Minibinder variants against a Cryptococcus cupin type-1 domain-containing protein

Target sequence: MSSPTTPHHPLLKADEIDTAPWRTLAHSLKPEAVRTQFSMSDAVGMKNIGVHKSRLEPGKESCLNHYHLNDSEWMYILSGTGTLILIDSSPSLLSQHSLPPGSSLSGPIPPPPKPEDLPREERPLGPGDFVGLEGGAAAARYSHSMIAGPGGLEYLLGGVKTSPNVCTYPE

Starting binder sequence: GITLIELPADSSPEEIAEAIAEVLRYFGVNARVRVDQDADSESDEDDGETIQRMRVNGFTILIIRKKGSDEITVRIIPDR

The predicted pose of the binder on its target:
């Protein structure tokens, strides 16, 4: 986009998306988790909702496995195959290690369970599949990432953009 | 595991403290968090980055401000 200071028309044509300068994004905490992506929402000036078209090369992971405390997000698989990786991080919440009544803020809190001890689930992904990840109290149950299969994975990625943006990485 | 909070660069100390407290409450910790705007903590020398470090009941908290960035990054790290 050669002039990002002016809002784009709300319609993005498919050929505009296909010929746009897609960005290569490496996760800041896991540089080997690399995807290419074009933000359709940014291109039309949307600020409250993110909607992106994303691609993973074969074997690449989408991001470090994570959940959002407050931002719901979703993925919709357009083509290729992959694996959805879910980690149940709810045992890491202090409610599993309840503090005694009257606990002081000065005392040490027991460390959370090690990541390798958290329940883990892997599910196949293919075209037309949908993954919905509600923010809030249940978010820790479905910490997630995706790994592309041998032919790669192409998907839409969307979600609510709130401020502050809060993201937890159980690994 | 690490929690990252991203806030606008112009966030007040009170806004940063409230975001930290909200995350800590999600983890079951009711803490009164105070962020000192004037506190000089560890700073990275030449790349225009400042890092304020604090400890709150089982967590190490880093508040990272980069010169020229439109965001403040907070890392909330459970102590091991």
């Amino acid at each position: 986009m050669s002039s990002p200071t002016t809002p784009h028309h709300p319609l993005l044509k498919a050929d505009e998306i296909d010929t746009a300068p897609w960005r290569t994004l490496a996760h800041s905490l896991k540089p080997e988790a690399v995807r290419t992506q074009f933000s359709m929402s940014d291109a039309v000036g949307m600020k409250n909702i993110g909607v992106h078209k994303s691609r993973l090369e074969p074997g690449k992971e989408s991001c470090l496995n994570h959940y959002h405390l407050n931002d719901s997000e979703w993925m919709y698989i357009l083509s290729g195959t992959g694996t959805l990786i879910l980690i149940d991080s709810s045992p890491s919440l202090l409610s599993q290690h309840s503090l005694p009544p009257g606990s002081s803020l000065s005392g040490p809190i027991p460390p959370p369970p090690k990541p390798e001890d958290l329940p883990r689930e892997e599910r196949p992904l293919g075209p037309g599949d949908f993954v919905g990840l509600e923010g809030g109290a249940a978010a820790a149950r479905y910490s997630h990432s995706m790994i592309a299969g041998p032919g790669g994975l192409e998907y839409l990625l969307g979600g609510v953009k709130t401020s502050p943006n809060v993201c937890t990485y159980p690994e | 595991g690490i929690t990252l909070i991203e806030l606008p660069a112009d966030s007040s100390p009170e806004e940063i403290a409230e975001a930290i407290a909200e995350v800590l409450r999600y983890f079951g910790v009711n803490a009164r968090v105070r962020v000192d705007q004037d506190a000089d903590s560890e700073s990275d020398e030449d790349d225009g980055e400042t890092i304020q470090r604090m400890r709150v009941n089982g967590f190490t908290i880093l508040i990272i401000r980069k010169k020229g960035s439109d965001e403040i990054t907070v890392r909330i790290i459970p102590d091991r």

Nothing here was measured; every structure and every effect on binding is a computed prediction.

1. R80M yielded a binder predicted to grip the target about as firmly as the starting design, the first template for changes. In the binder's terminal loop, arginine and methionine alike only grazed target Pro111 and Pro112, which suggested that the charge mattered little there. The template was kept.

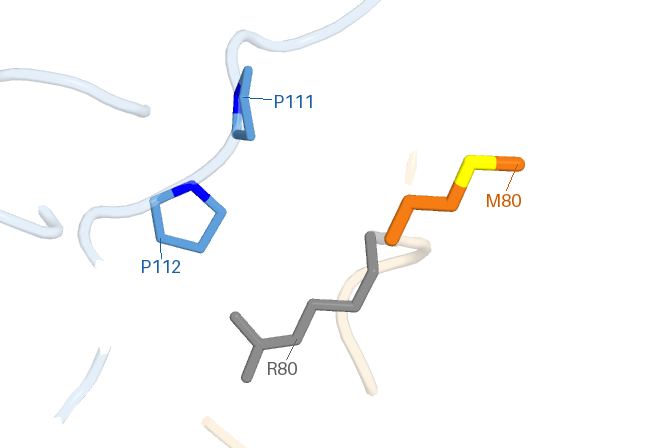
R80M beside target Pro111 and Pro112, with the old side chain in gray, the new one in orange and the target's residues in blue. Here and below, any dashes link polar atoms that lie close in one sampled model; a bond that most other predictions lack is treated as absent in the text.

2. T3W was modelled as a strongly affinity-reducing change. Thr3, on the binder's first strand, had hydrogen-bonded to target Thr168 and rested against it, whereas the variant could not be placed reliably on the target. Tryptophan lacks threonine's hydroxyl and may also have been too bulky for the site. Thr3 stayed.

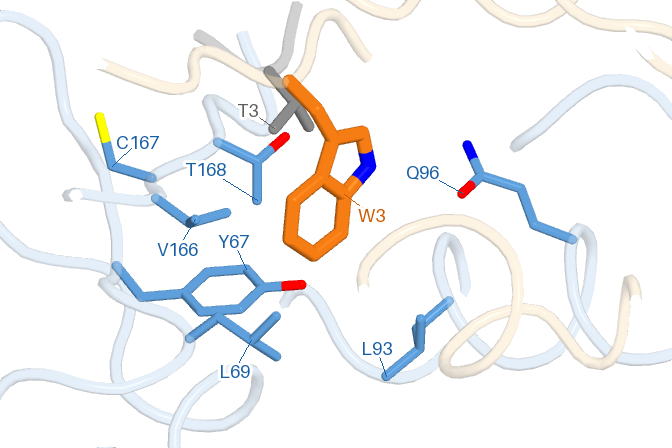
T3W with target Tyr67, Leu69, Leu93 and Val166 to Thr168.

3. L7F outperformed the template in predicted binding. Both side chains lay against target Pro164 from the binder's first strand, and an aromatic face plausibly suited the proline ring better. Elsewhere, binder Tyr26 gained a backbone hydrogen bond with target Leu94, while binder Ala19, Val23 and Tyr26 lost their packing against target Pro164, Val166 and Tyr67, respectively. This variant became the template.

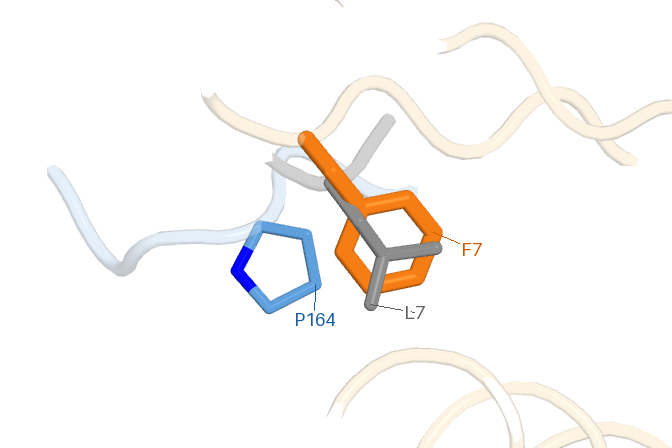
L7F next to target Pro164.

4. Relative to the template, L4R was expected to bind far worse. Binder Leu4, on the first strand, had paired its backbone with target Cys167 and set its side chain against target Leu29 and Tyr169. With arginine, no dependable complex emerged, possibly because a charged group was poorly accommodated on this largely nonpolar patch. The change was dropped.

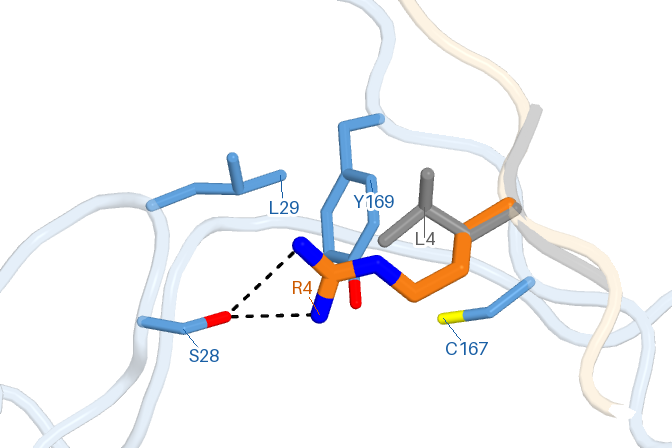
L4R with target Ser28, Leu29, Cys167 and Tyr169.

5. E6D, F7D, V23L and G28Q yielded a binder predicted to grip the target far less firmly than the template. On the binder's first strand, Glu6 had hydrogen-bonded to target Asn165 and Phe7 had covered target Pro164. Binder Val23, in the first helix, had met target Leu69, and binder Gly28, in a loop, had brushed target Leu94. The variant had no well-defined bound arrangement. Losing the aromatic ring was a plausible cause, but the changes were not separated, and none was kept.

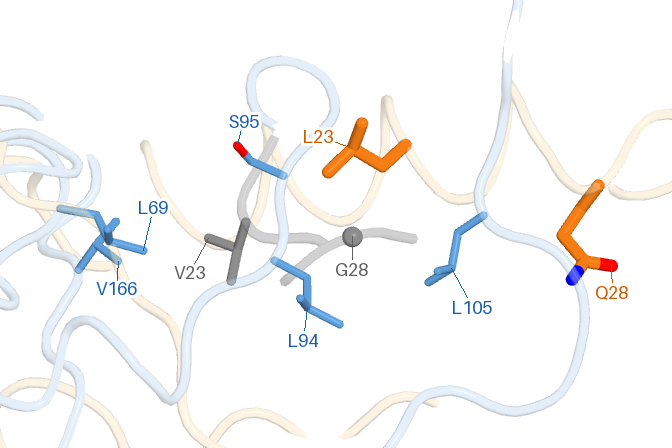
V23L and G28Q, overlaid on the template's pose, with target Leu69, Leu94 and Val166.

6. R25M, V29I, N30E and R80K were together computed to reduce affinity. Binder Met25, in the first helix, skimmed target Leu94 as arginine had. In the binder's loops, Ile29 newly packed against target Ile109, Glu30 just reached target Ser104, and position 80 made no lasting contact before or after. Binder Glu6 lost a hydrogen bond to target Asn165. These contacts did not single out a cause, and the template stood.

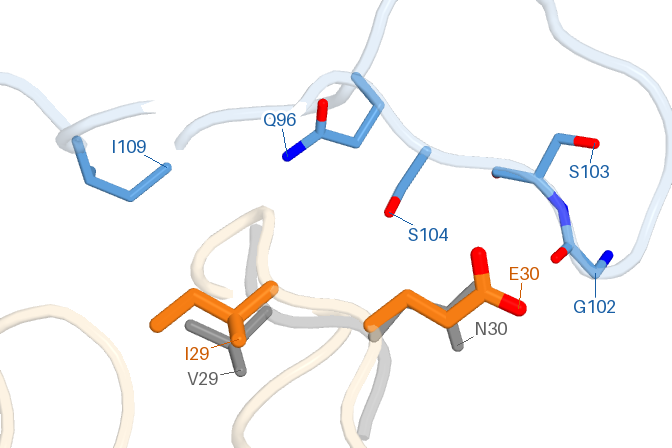
N30E and V29I with target Gln96, Ser104 and Ile109.

7. V23M fell far short of the template in predicted binding. Val23 had rested against target Leu69 from the binder's first helix, and with methionine the binder's placement became uncertain. Both residues are hydrophobic, so shape was the likelier difficulty: a long, flexible side chain may not have fitted where a compact one did. Val23 was retained.

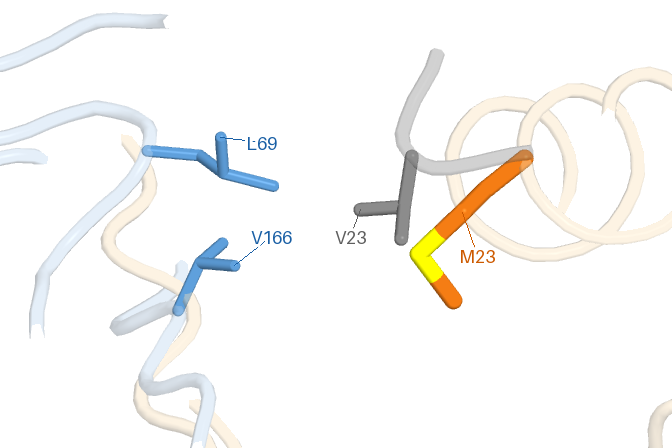
V23M, overlaid on the template's pose, with target Leu69 and Val166.

8. Relative to the template, L4I with Y26H was predicted to bind better. Binder Ile4 kept leucine's contacts with target Leu29, Cys167 and Tyr169. In the binder's first helix, His26 still met target Leu69 and Ala137 but gave up tyrosine's backbone bond with target Leu94, instead packing against target Tyr67 and Leu93 and hydrogen-bonding to that tyrosine. Binder Ile2 gained packing with target Tyr169, binder Glu22 replaced Val23 against target Leu69, and binder Glu6 lost a hydrogen bond to target Asn165. The smaller polar ring may have fitted better, though its effect was not isolated. Both changes entered the template.

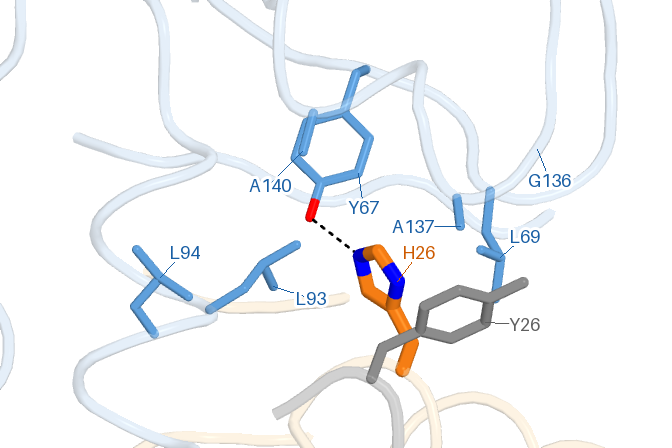
Y26H with target Tyr67, Leu69, Leu93, Leu94 and Ala137.

9. G1M yielded a binder expected to hold the target much less firmly than the template. Gly1, at the binder's N-terminus, had made only glancing contact with target Tyr169 and Pro170, yet the variant gave no trustworthy model of the complex. Such light contacts did not explain so large an effect. The template was unchanged.

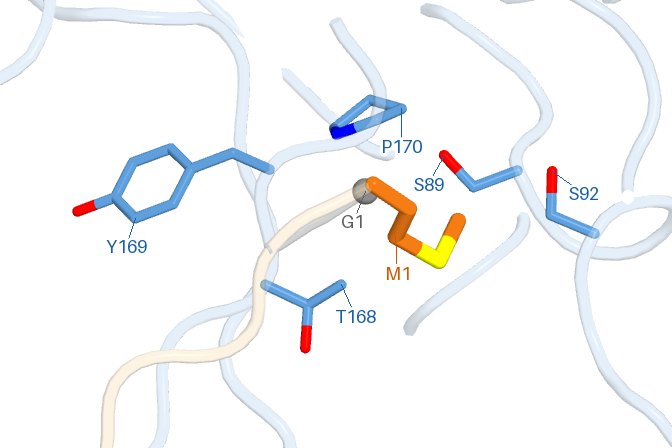
G1M with target Ser92, Thr168, Tyr169 and Pro170.

10. The combination of I5V, F7I, H26M and R75F was modelled as affinity-reducing. On the binder's first strand, Val5 still met target Pro164 and Val166, and Ile7 still met that proline. Binder Met26 kept target Leu69 and Leu93 but lost Ala137 and Tyr67, including the hydrogen bond. Phe75, on the binder's fifth strand, grazed target Leu29 as arginine had. Binder Glu6 regained a hydrogen bond to target Asn165, while binder Ile2 stopped packing against target Tyr169. Smaller strand side chains and the missing histidine could both have contributed. Nothing was carried forward.

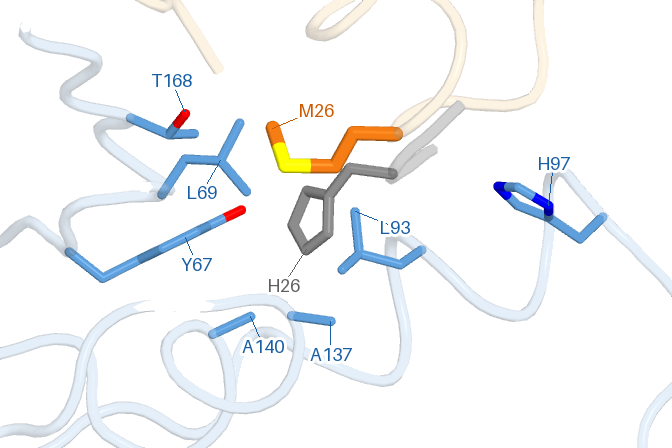
H26M with target Tyr67, Leu69, Leu93 and Ala137.

11. F7N underperformed the template by a wide margin in the prediction. Once binder Phe7 no longer covered target Pro164, no convincing binding mode remained. Asparagine is small and polar, so this single change supported the idea that the proline needed a broad hydrophobic partner. Phe7 stayed.

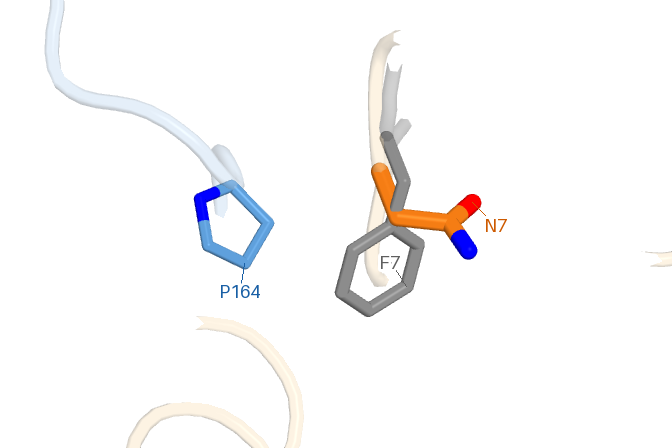
F7N next to target Pro164.

12. Relative to the template, the variant with P8Q, H26F, G28L and N57T was predicted to bind far worse. Binder Gln8, on the first strand, packed against target Ser163, which proline had only brushed. In the binder's loops, Leu28 met target His97 where glycine had skimmed target Gln96, and Thr57 newly reached target Leu105. Binder Phe26 kept histidine's packing partners without the hydrogen bond to target Tyr67, and binder Glu22 left target Leu69. Those losses may have outweighed the added peripheral packing, although no one change could be blamed. The variant was set aside.

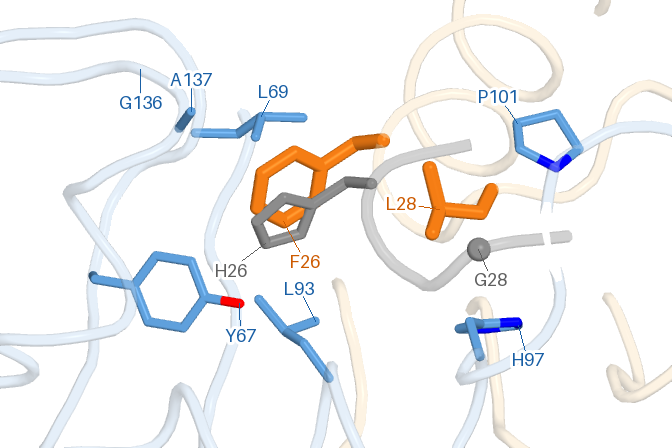
H26F and G28L with target Tyr67, Leu69, Leu93, His97 and Ala137.

13. F27Q yielded a binder computed to grip the target about as firmly as the template. Phe27, in the binder's first helix, had leaned on target Leu93, whereas Gln27 formed a backbone hydrogen bond with target Leu94. One interaction may have compensated for the other, and the ring appeared dispensable. The template kept Phe27.

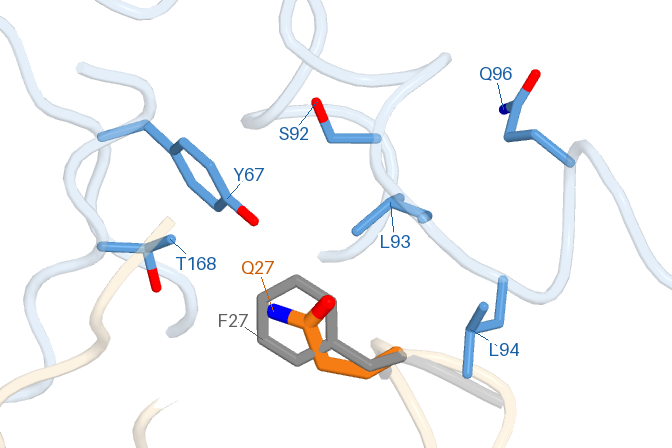
F27Q with target Ser92, Leu93 and Leu94.

14. G1M, I2L, E6T and S43I were together predicted to enhance affinity. Binder Met1 packed against target Ser92 and Thr168, replacing glycine's faint contacts. On the binder's first strand, Leu2 preserved the backbone bond and packing with target Tyr169, Thr6 preserved the backbone bond with target Asn165, and Ile4 lost target Leu29. Position 43, on the binder's second strand, had no stable target contact either way. Since G1M alone had fared much worse, methionine's effect apparently depended on its companions, in a way the contacts did not reveal. This variant became the template.

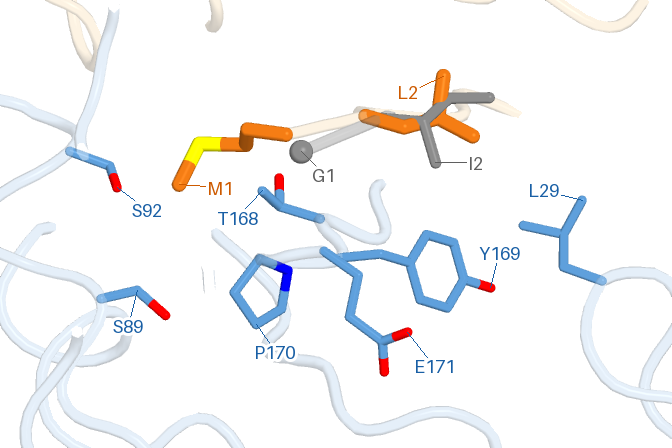
I2L and G1M with target Leu29, Ser92, Thr168 and Tyr169.

15. L2F with F7N stood far below the template in predicted binding. Binder Leu2 had paired with and rested against target Tyr169, and binder Phe7 had covered target Pro164, but the variant could not be positioned with confidence. F7N alone had done the same to the previous template, so it may have been sufficient here, leaving the effect of L2F unresolved. Neither change was kept.

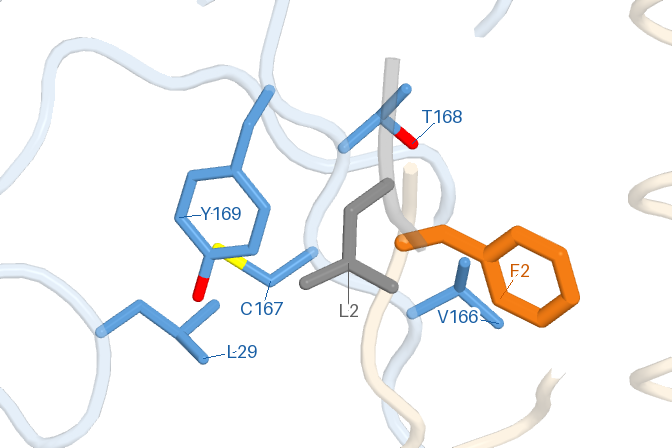
L2F with target Leu29, Cys167 and Tyr169.

16. Relative to the template, I5W was expected to bind much worse. Trp5, on the binder's first strand, kept isoleucine's contacts with target Pro164 and Val166 and added target Asn165, while binder Val23 also reached target Val166. However, binder Thr6 lost its backbone hydrogen bond with target Asn165, and binder Glu22 came off target Leu69. The bulky indole probably disturbed the pairing of the strands. Ile5 was retained.

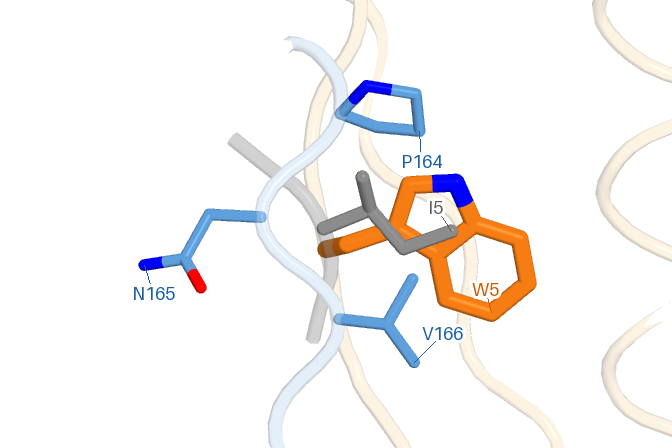
I5W with target Pro164, Asn165 and Val166.

17. M1R, L2F, I5V and R80K yielded a binder predicted to grip the target less firmly than the template. Binder Arg1 stayed against target Ser92, hydrogen-bonded to its backbone, exchanged target Thr168 for Pro170 and made a backbone bond with target Glu171. Binder Phe2 added target Leu29, and binder Val5 kept isoleucine's partners. Binder Lys80 lost a faint contact with target Pro111 and Pro112, while binder Pro8 settled against target Ser163. The contacts, mostly gains, did not account for the decline. The template stood.

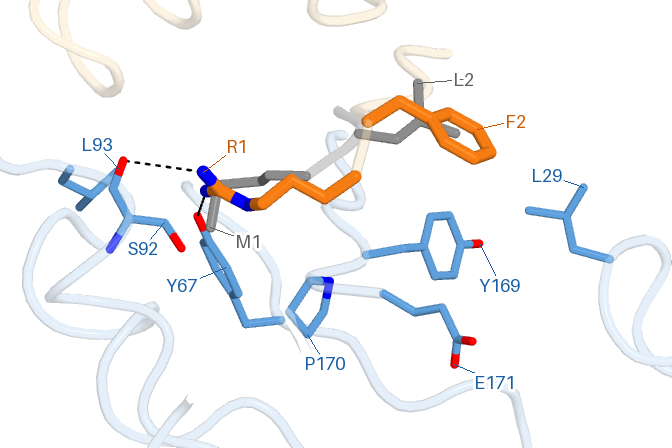
M1R and L2F with target Leu29, Ser92, Tyr169, Pro170 and Glu171.

18. M1Q, L2Y, F7Y and E22K were jointly modelled as affinity-reducing. Binder Gln1 kept methionine's packing and added a hydrogen bond to target Tyr67. Binder Tyr2 kept its backbone bond with target Tyr169 but shifted its packing to target Leu29. Binder Tyr7 remained on target Pro164, joined by binder Ala19, and binder Lys22 stayed on target Leu69 while hydrogen-bonding to target Asn70. The new bonds may not have repaid the cost of taking polar groups out of water, though the contacts left the cause open. The changes were not adopted.

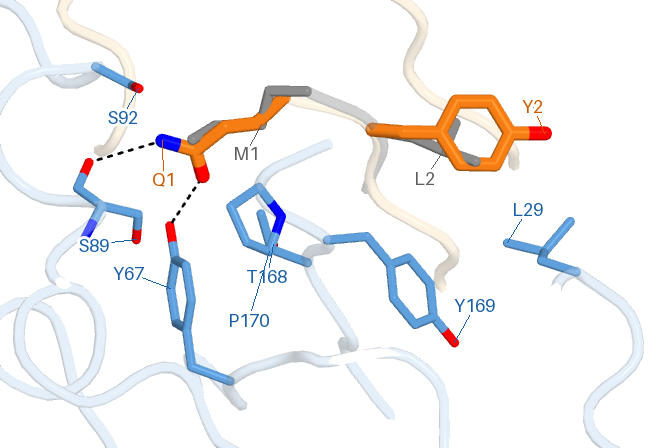
M1Q and L2Y with target Leu29, Tyr67, Ser92, Thr168 and Tyr169.

The best design overall was variant 14, which carried G1M, I2L, L4I, E6T, L7F, Y26H and S43I. It was predicted to bind far better than the starting design, and its interface was modelled with confidence.

Final binder sequence: MLTIITFPADSSPEEIAEAIAEVLRHFGVNARVRVDQDADSEIDEDDGETIQRMRVNGFTILIIRKKGSDEITVRIIPDR

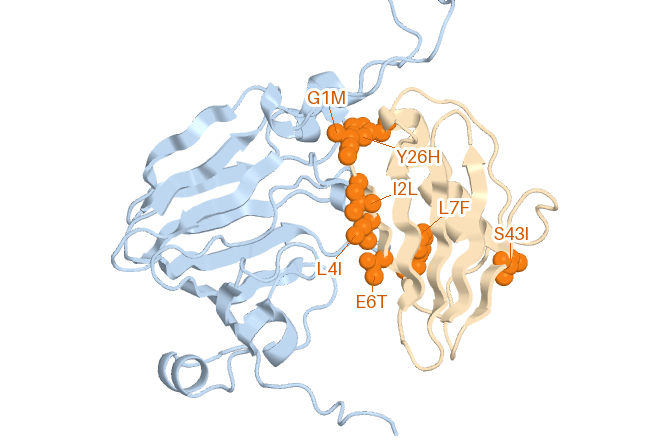
The whole final complex, with the target in pale blue, the binder in pale orange and the side chains that differ from the start as orange spheres.

Overall, the predictions favored a binder whose first strand paired with the target's Asn165 to Tyr169 strand through the backbone of binder positions 2, 4 and 6. Along that binder strand, they favored aliphatic residues at 2 and 4 against target Tyr169, threonine at 3 to hydrogen-bond with target Thr168, isoleucine at 5 over target Pro164 and Val166, and phenylalanine at 7 on the same proline. L7F was the only gain traced to a single change, and binder Met1 was favored only alongside other changes.

The binder's first helix supplied the other main surface. There the predictions favored compact Val23 and, introduced together with Ile4, a polar His26 ring that hydrogen-bonded to target Tyr67 among target Leu69, Leu93 and Ala137. Binder position 27 accepted phenylalanine or glutamine. Binder Glu22 on target Leu69 and binder Pro78 on target Pro112 completed the interface.

The predictions argued against tryptophan at binder positions 3 and 5, arginine at 4, a small polar residue at 7 and methionine at 23. They favored preserving the strand pairing and its closely fitted side chains over adding contacts around the rim.